# Swap by swap through a minibinder against a BrnT family toxin

The target was a BrnT family toxin from Coriobacteriales.

Target sequence: MKEDYEFEWDSEKAKTNSHKHGISFPEAETIWDDPQALEVHLVSDPEDRWAIIGRTAKDCYLTAIFTWRDSRIRIISARKSTKKEIDSYEKYQ

Starting binder: QRRKRISIEDLSGNSAFSDYLRRFRSLVAEARKSGAGSPDVEDRIDEQTDAMLFFILKYIDKLLQ

Predicted starting complex, target first:
């Protein structure tokens, strides 16, 4: 069952992220369509941060860092997943 | 929703993870003090976040052996 998520981000961060990693934040949204994605809580204060590791619509492994803003997902960064992250994704099914 | 979720609850009191948290908090405070979050500080925050993720994933692997 597909979740209906709303996304936001800082436009300047999206640009620098795309330059640095070659990943657009709209592309990263598709990670949240992966029912097998692995979510990792990283820190609670001074602000909450999570990682999500998953497969995109292009069948590529991406890792995004995000926080919740009410019911919206604020994407902070997105990049290709490392070998360790992919291993963990596959292992914790 | 059937996604798997890893929590940091089990890392409370772990001294190495506490060091990662201290560094993260220091960087966030630096960014907020400067008001605009310089690109260099934002990059360091991203790097620290990536390091925390790596540590968590390695730690959980050892717990589940």
């Amino acid at each position: 069952m597909k979740e209906d998520y709303e996304f936001e981000w800082d436009s300047e961060k999206a640009k620098t992220n795309s330059h640095k990693h070659g990943i657009s934040f709209p592309e990263a949204e598709t990670i949240w369509d992966d029912p097998q994605a692995l979510e990792v809580h990283l820190v609670s204060d001074p602000e909450d941060r999570w990682a999500i590791i998953g497969r995109t619509a292009k069948d590529c492994y991406l890792t995004a860092i995000f926080t919740w803003r009410d019911s919206r997902i604020r994407i902070i960064s997105a990049r290709k997943s490392t070998k360790k992250e992919i291993d963990s994704y596959e292992k914790y099914q | 929703q059937r996604r798997k979720r890893i929590s940091i609850e089990d890392l409370s009191g772990n001294s190495a993870f506490s060091d990662y948290l201290r560094r993260f908090r220091s960087l966030v405070a630096e960014a907020r003090k400067s008001g605009a979050g310089s690109p260099d500080v934002e990059d360091r925050i991203d790097e620290q976040t990536d390091a925390m993720l790596f540590f968590i994933l390695k730690y959980i692997d050892k717990l589940l052996q």

Every structure and binding effect described here was predicted in silico, and none was measured.

## Trial 1: T49→S

The binder's T49, in its second helix, rested against I65 on a target strand. Swapping it for serine left predicted binding about the same, so the starting binder remained the best design so far. S49 formed a hydrogen bond with target R49, which also gained a salt bridge to binder D46. These polar contacts may have offset the loss of threonine's methyl group.

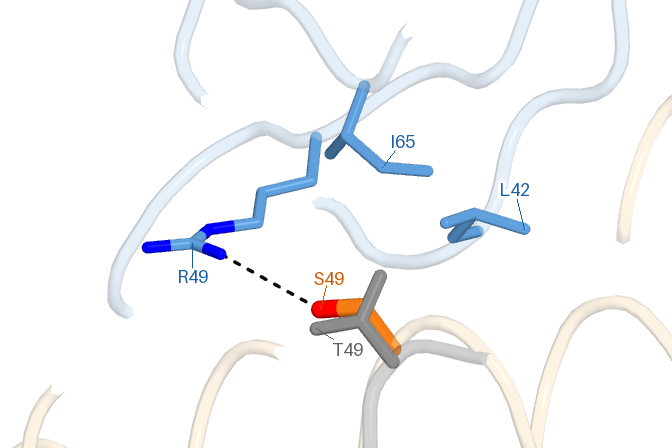
T49→S beside target L42, R49 and I65, with the old side chain in gray, the new one in orange and target residues in blue. These views use one predicted model apiece and draw its polar contacts as dashes; the discussion ignores those that don't recur across predictions.

## Trial 2: D43→L

D43, earlier in the same binder helix, formed a salt bridge with target K20. The leucine variant performed about equally in silico and was not kept. L43 only grazed K20, which suggested that this charge pair added little, as is common for salt bridges open to water.

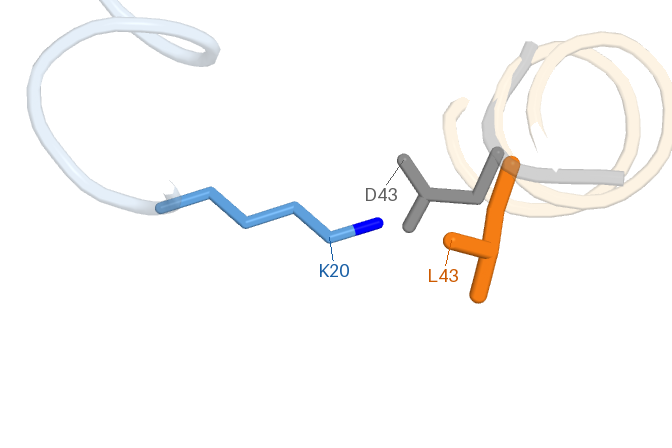
D43→L shown with target K20.

## Trial 3: R3→E

In the binder's N-terminal loop, R3 hydrogen-bonded to target Y5 and the W32 backbone, lay against A37 and E39, and paired with E39's charge. Replacing it with glutamate was predicted neither to strengthen nor to weaken binding appreciably, and arginine stayed.

E3 had no lasting contact with the target, but neighboring binder K4 now hydrogen-bonded to the backbone of target Q36 and leaned on Q36 and L38. The loop may have compensated by finding another hold.

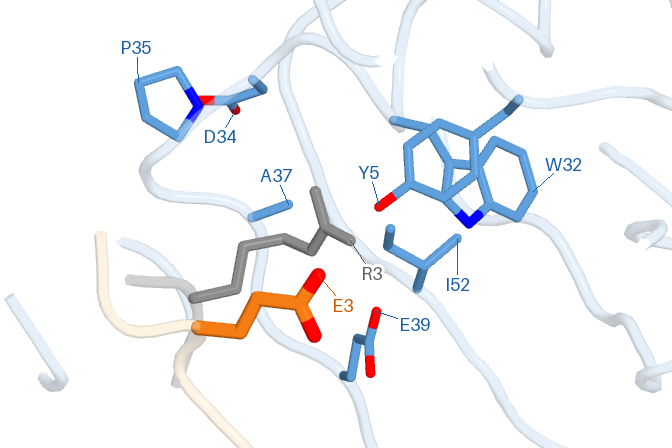
R3→E among target residues including Y5, W32, A37 and E39.

## Trial 4: L64→R

Near the end of the binder's second helix, L64 sat against target Y92. With arginine there, the variant outperformed the starting binder in silico and became the best design so far.

R64 still lay against Y92, so the contacts alone did not explain the gain. Arginine can meet an aromatic ring while keeping its charge hydrated, which may have suited a helix end better than a wholly hydrophobic side chain.

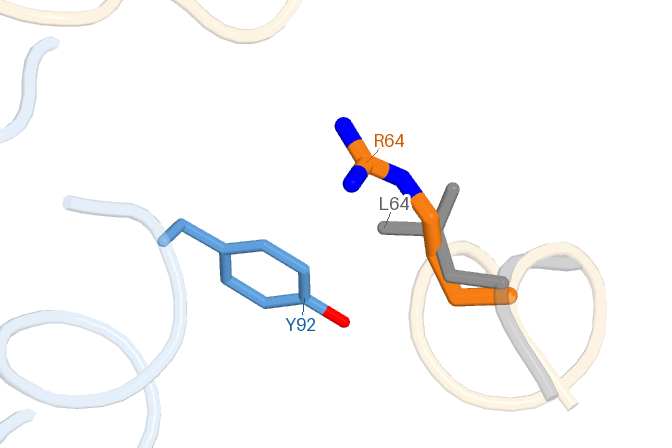
L64→R next to target Y92.

## Trial 5: L53→N

Binder L53, midway along the second helix, nestled against target V40, L42, A51 and E85. Asparagine in its place was predicted to weaken binding greatly, and the swap was dropped.

N53 touched target L42 and I65, and the whole binder shifted. Binder F24 came away from target V43 and R49, and binder I8 from target H41, although binder K4 and I6 reached target Y92. A polar amide probably could not repay the cost of shedding water against this largely hydrophobic patch.

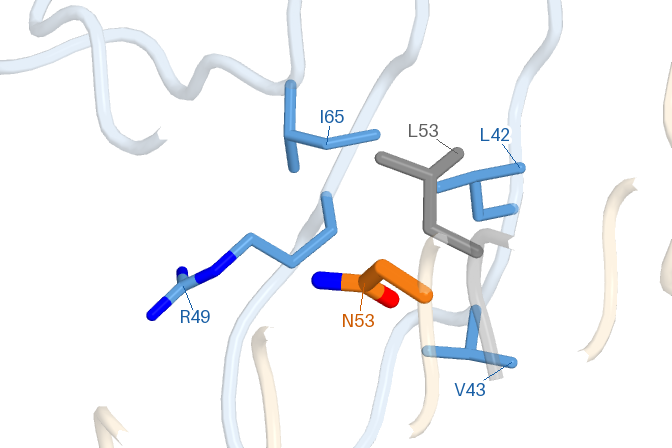
L53→N with target L42, V43, R49 and I65, the old binder overlaid on the new pose.

## Trial 6: S12→Y

S12 lay in the loop before the binder's first helix and had no consistent partner on the target. Tyrosine here was predicted to strengthen binding, so the best design so far now carried S12→Y/L64→R.

Y12 just brushed target S44, while binder V28 gained contact with target E47. Such a light touch hardly accounted for the result, though the larger side chain may have helped the binder settle against the target loop holding both residues.

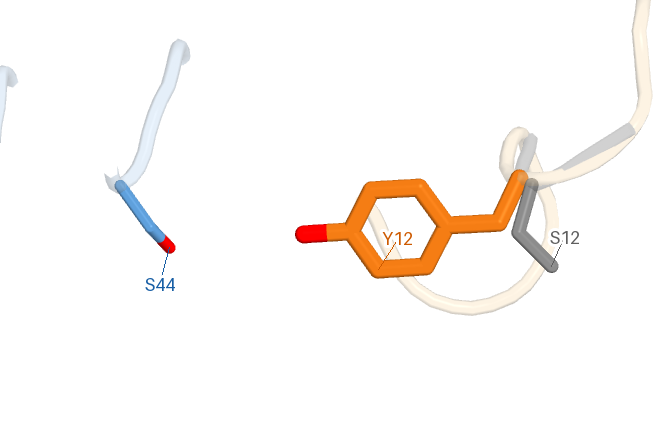
S12→Y near target S44.

## Trial 7: I56→L

From the binder's second helix, I56 pressed on target V40 and L42. Its isomer leucine underperformed by a wide margin in silico and was discarded.

L56 kept V40 but lost L42. Binder I8 traded packing against target H41 for a backbone hydrogen bond, and binder R25 lost its salt bridge to target D45. Since the two side chains are similarly hydrophobic, the likely issue was shape: moving the branch point seemed to spoil a close fit.

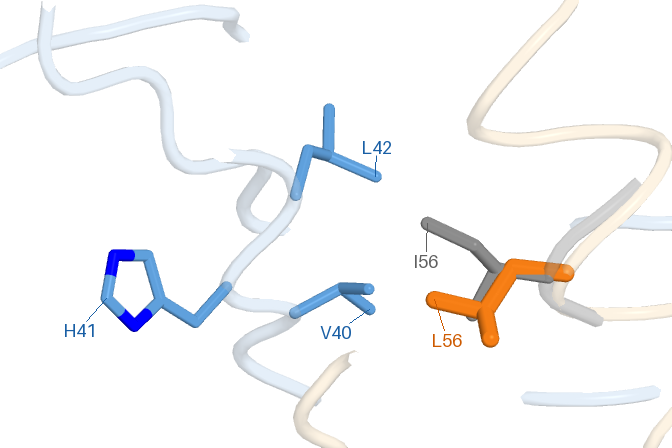
I56→L alongside target V40, H41 and L42.

## Trial 8: I8→D

I8, just past the binder's short strand, contacted target H41 and L42. The swap to aspartate weakened predicted binding, so isoleucine was retained.

D8 still touched both residues and added hydrogen bonds to H41, including a backbone pairing. Those bonds probably did not make up for placing a carboxylate beside hydrophobic L42.

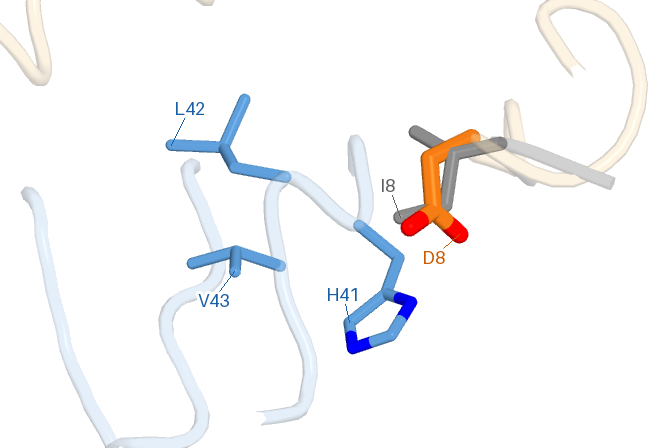
I8→D with target H41, L42 and V43.

## Trial 9: F17→L

F17, in the binder's first helix, made only glancing contact with target L42. In silico, the leucine variant severely underperformed the best design so far and went no further.

L17 had no stable target contact, but losing so faint an interaction did not explain so large a drop. One possibility was that the aromatic ring supported the binder's own fold and thereby positioned other interface residues.

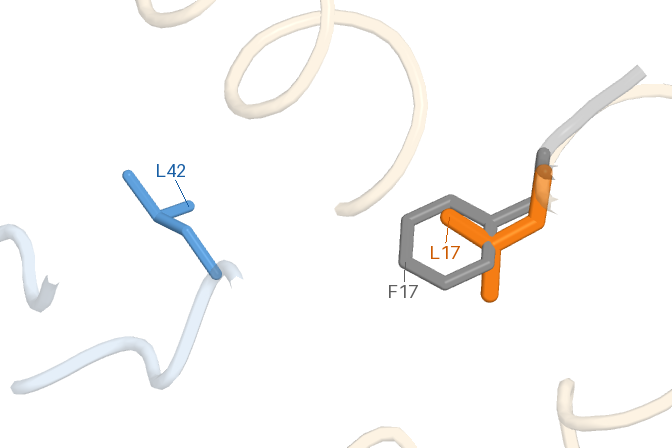
F17→L shown with target L42.

## Trial 10: R3→V

Binder R3 still held its hydrogen bonds to target Y5 and the W32 backbone and its salt bridge to E39, while resting on P35 and A37. Valine was predicted to weaken binding and was not adopted.

V3 merely leaned on target E39. Unlike the glutamate variant, this one gained no contacts through binder K4, which might explain the difference, although the two swaps were made in different backgrounds.

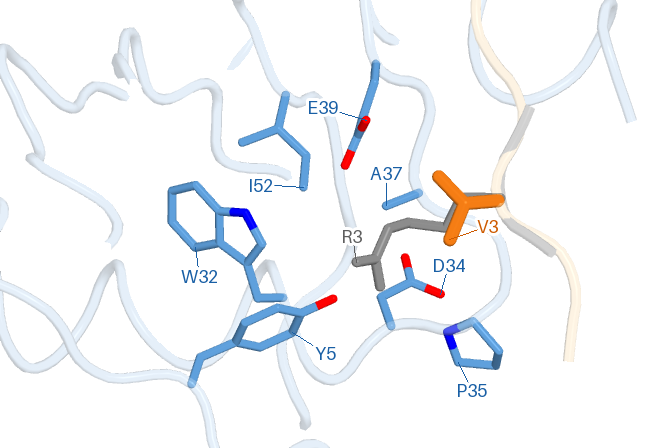
R3→V amid target residues including Y5, W32, P35, A37 and E39.

## Trial 11: D61→Y

Late in the binder's second helix, D61 formed salt bridges with target K84 and K91 and a hydrogen bond with Y92. Tyrosine underperformed aspartate in silico, leaving the best design so far unchanged.

Y61 lay along target K91 and hydrogen-bonded to it. Target Y92 lost binder I60 while gaining K4 and I6, and binder R32 lost its salt bridge to target E47. A neutral ring was probably a poor substitute for a negative charge near these lysines.

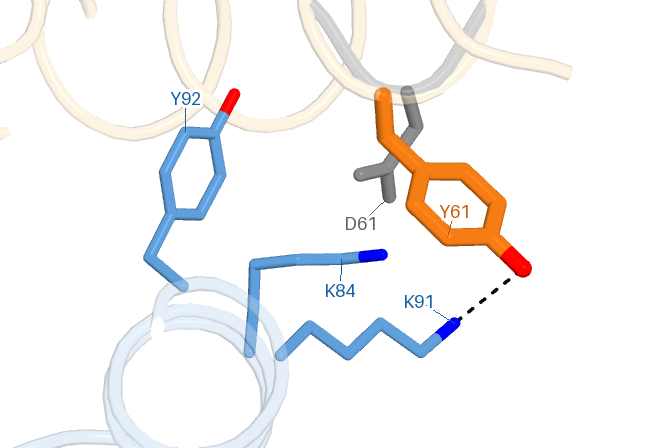
D61→Y beside target K84, K91 and Y92.

## Trial 12: D50→Y

Binder D50, also in the second helix, was paired with target R79 in a salt bridge. Predicted binding weakened when it became tyrosine, and the swap was set aside.

Y50 contacted target I65, S77 and R79 and hydrogen-bonded to S77, and binder E47 gained a salt bridge to target K20. The added contacts were apparently worth less than a compact acid matched to the arginine.

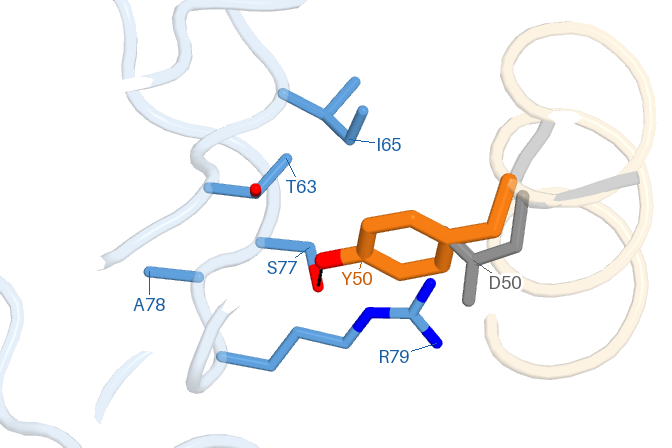
D50→Y with target T63, I65, S77, A78 and R79.

## Trial 13: L21→M

L21, in the binder's first helix, rested on target V43. Methionine made no clear difference in silico, so leucine stayed. M21 only skimmed V43, and binder R25 lost its hydrogen bond to the backbone of target D45. This part of the interface seemed to tolerate a looser hydrophobic fit.

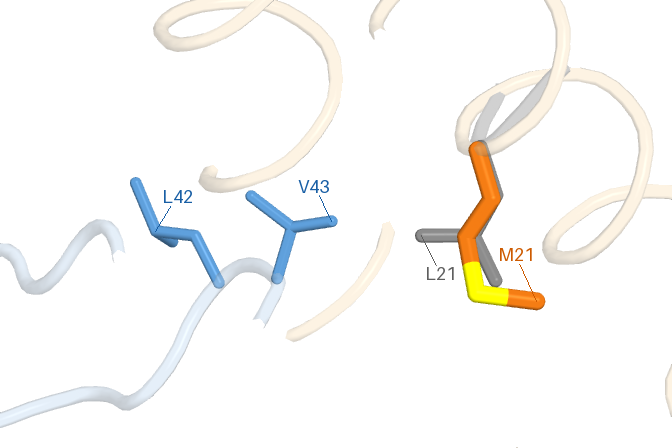
L21→M near target L42 and V43.

## Trial 14: E42→D

E42, in the binder's second helix, had no persistent contact with the target. The aspartate variant came out roughly level in silico and was not carried forward. D42 came just within reach of target K13. With the charge preserved and little contact either way, there was probably not much to gain or lose.

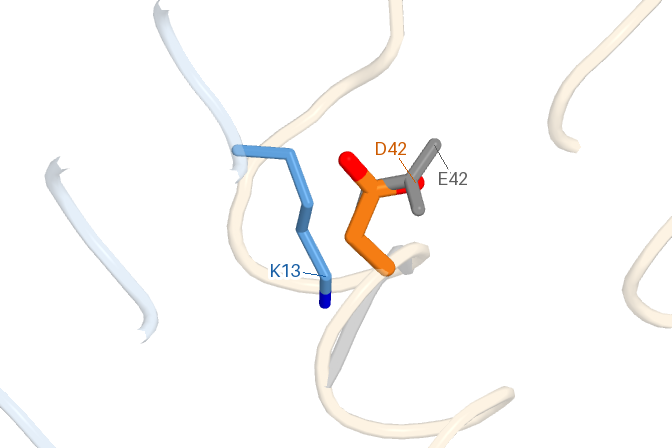
E42→D shown with target K13.

## Trial 15: R64→F

Binder R64, introduced in trial 4, lay against target Y92. A phenylalanine there underperformed in silico, and arginine kept its place.

F64 also met Y92. Leucine, arginine and phenylalanine had therefore all made this contact, yet the predictions preferred arginine to either hydrophobic residue. Its charge or its compatibility with water was the more plausible source of the advantage.

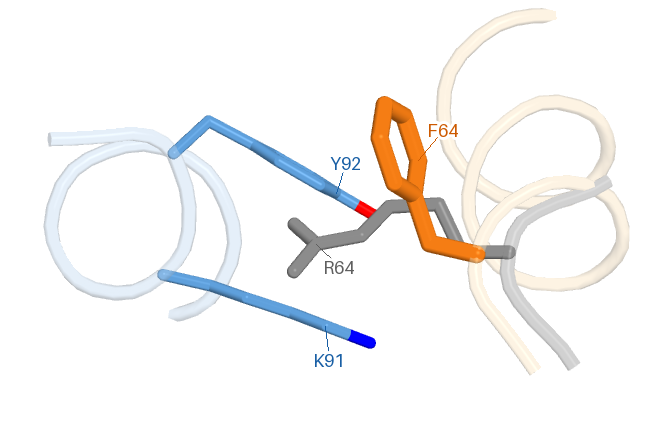
R64→F next to target K91 and Y92.

## Trial 16: R5→N

On the binder's strand, R5 lay across target E39 and W50 and formed a salt bridge with E39. The change to asparagine was predicted to weaken binding and was left out.

N5 scarcely reached either residue, and binder I8 lost its contact with target H41. Asparagine probably lacked both the length to cover the tryptophan and the charge to pair with the glutamate.

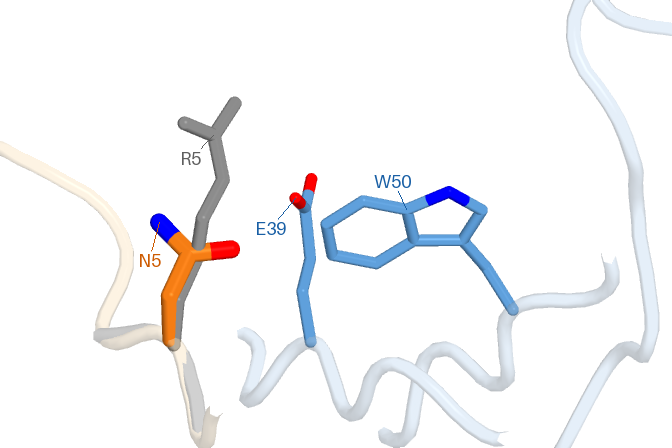
R5→N alongside target E39 and W50.

## Trial 17: I56→K

This swap put lysine in place of binder I56, which sat against target V40 and L42. It was predicted to weaken binding sharply, and isoleucine remained.

K56 touched L42 and hydrogen-bonded to the backbone of target H41, but lost V40. Binder D61 also ended up near the like charge of target D87. Burying an amine was probably costly, and together with the leucine result this pointed to a need for both hydrophobicity and isoleucine's shape.

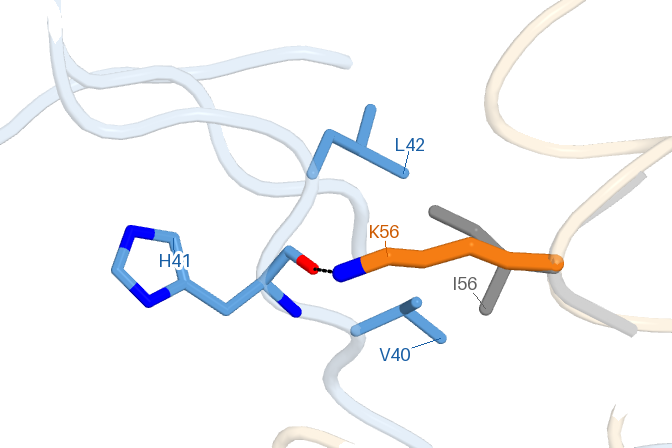
I56→K with target V40, H41 and L42.

## The final design

The best design overall carried S12→Y/L64→R. It outperformed the starting binder in silico, and its interface was predicted with confidence.

Final sequence: QRRKRISIEDLYGNSAFSDYLRRFRSLVAEARKSGAGSPDVEDRIDEQTDAMLFFILKYIDKLRQ

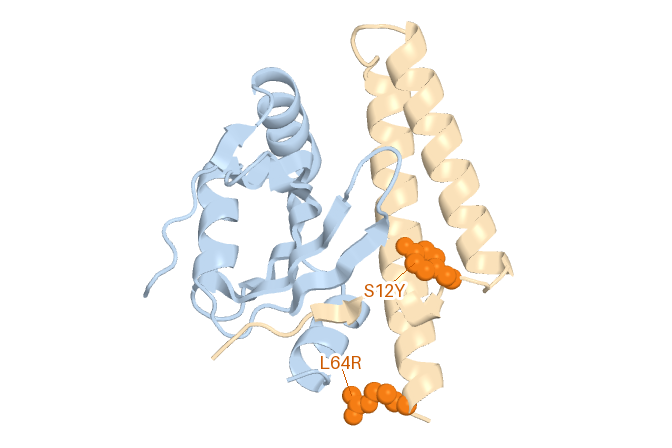
The final complex, with the target in pale blue, the binder in pale orange and the side chains from S12→Y/L64→R as orange spheres.

## What this target wants from a binder

Above all, the predictions favored well-fitted hydrophobic side chains over target V40 and L42: leucine at binder position 53 and isoleucine at 56, supported by isoleucine at 8. They also strongly preferred phenylalanine to leucine at binder position 17, possibly for the sake of the fold. Binder K4 and I6 paired their backbones with the target strand at E39 and H41, though neither position was varied.

Around that center, the predictions favored complementary charges, with binder R5 facing target E39 and W50, binder D50 facing target R79, and binder D61 facing target K84 and K91. The predicted gains came from tyrosine at binder position 12 and arginine at 64. Binder positions 21, 42, 43 and 49 each tolerated the one swap tried, while position 3 accepted glutamate but fared worse with valine.

The predictions argued against putting polar or charged groups on the hydrophobic patch, altering the branching at binder position 56, shortening binder R5 to asparagine, or trading the acids at 50 and 61 for tyrosine, even where such swaps brought new hydrogen bonds.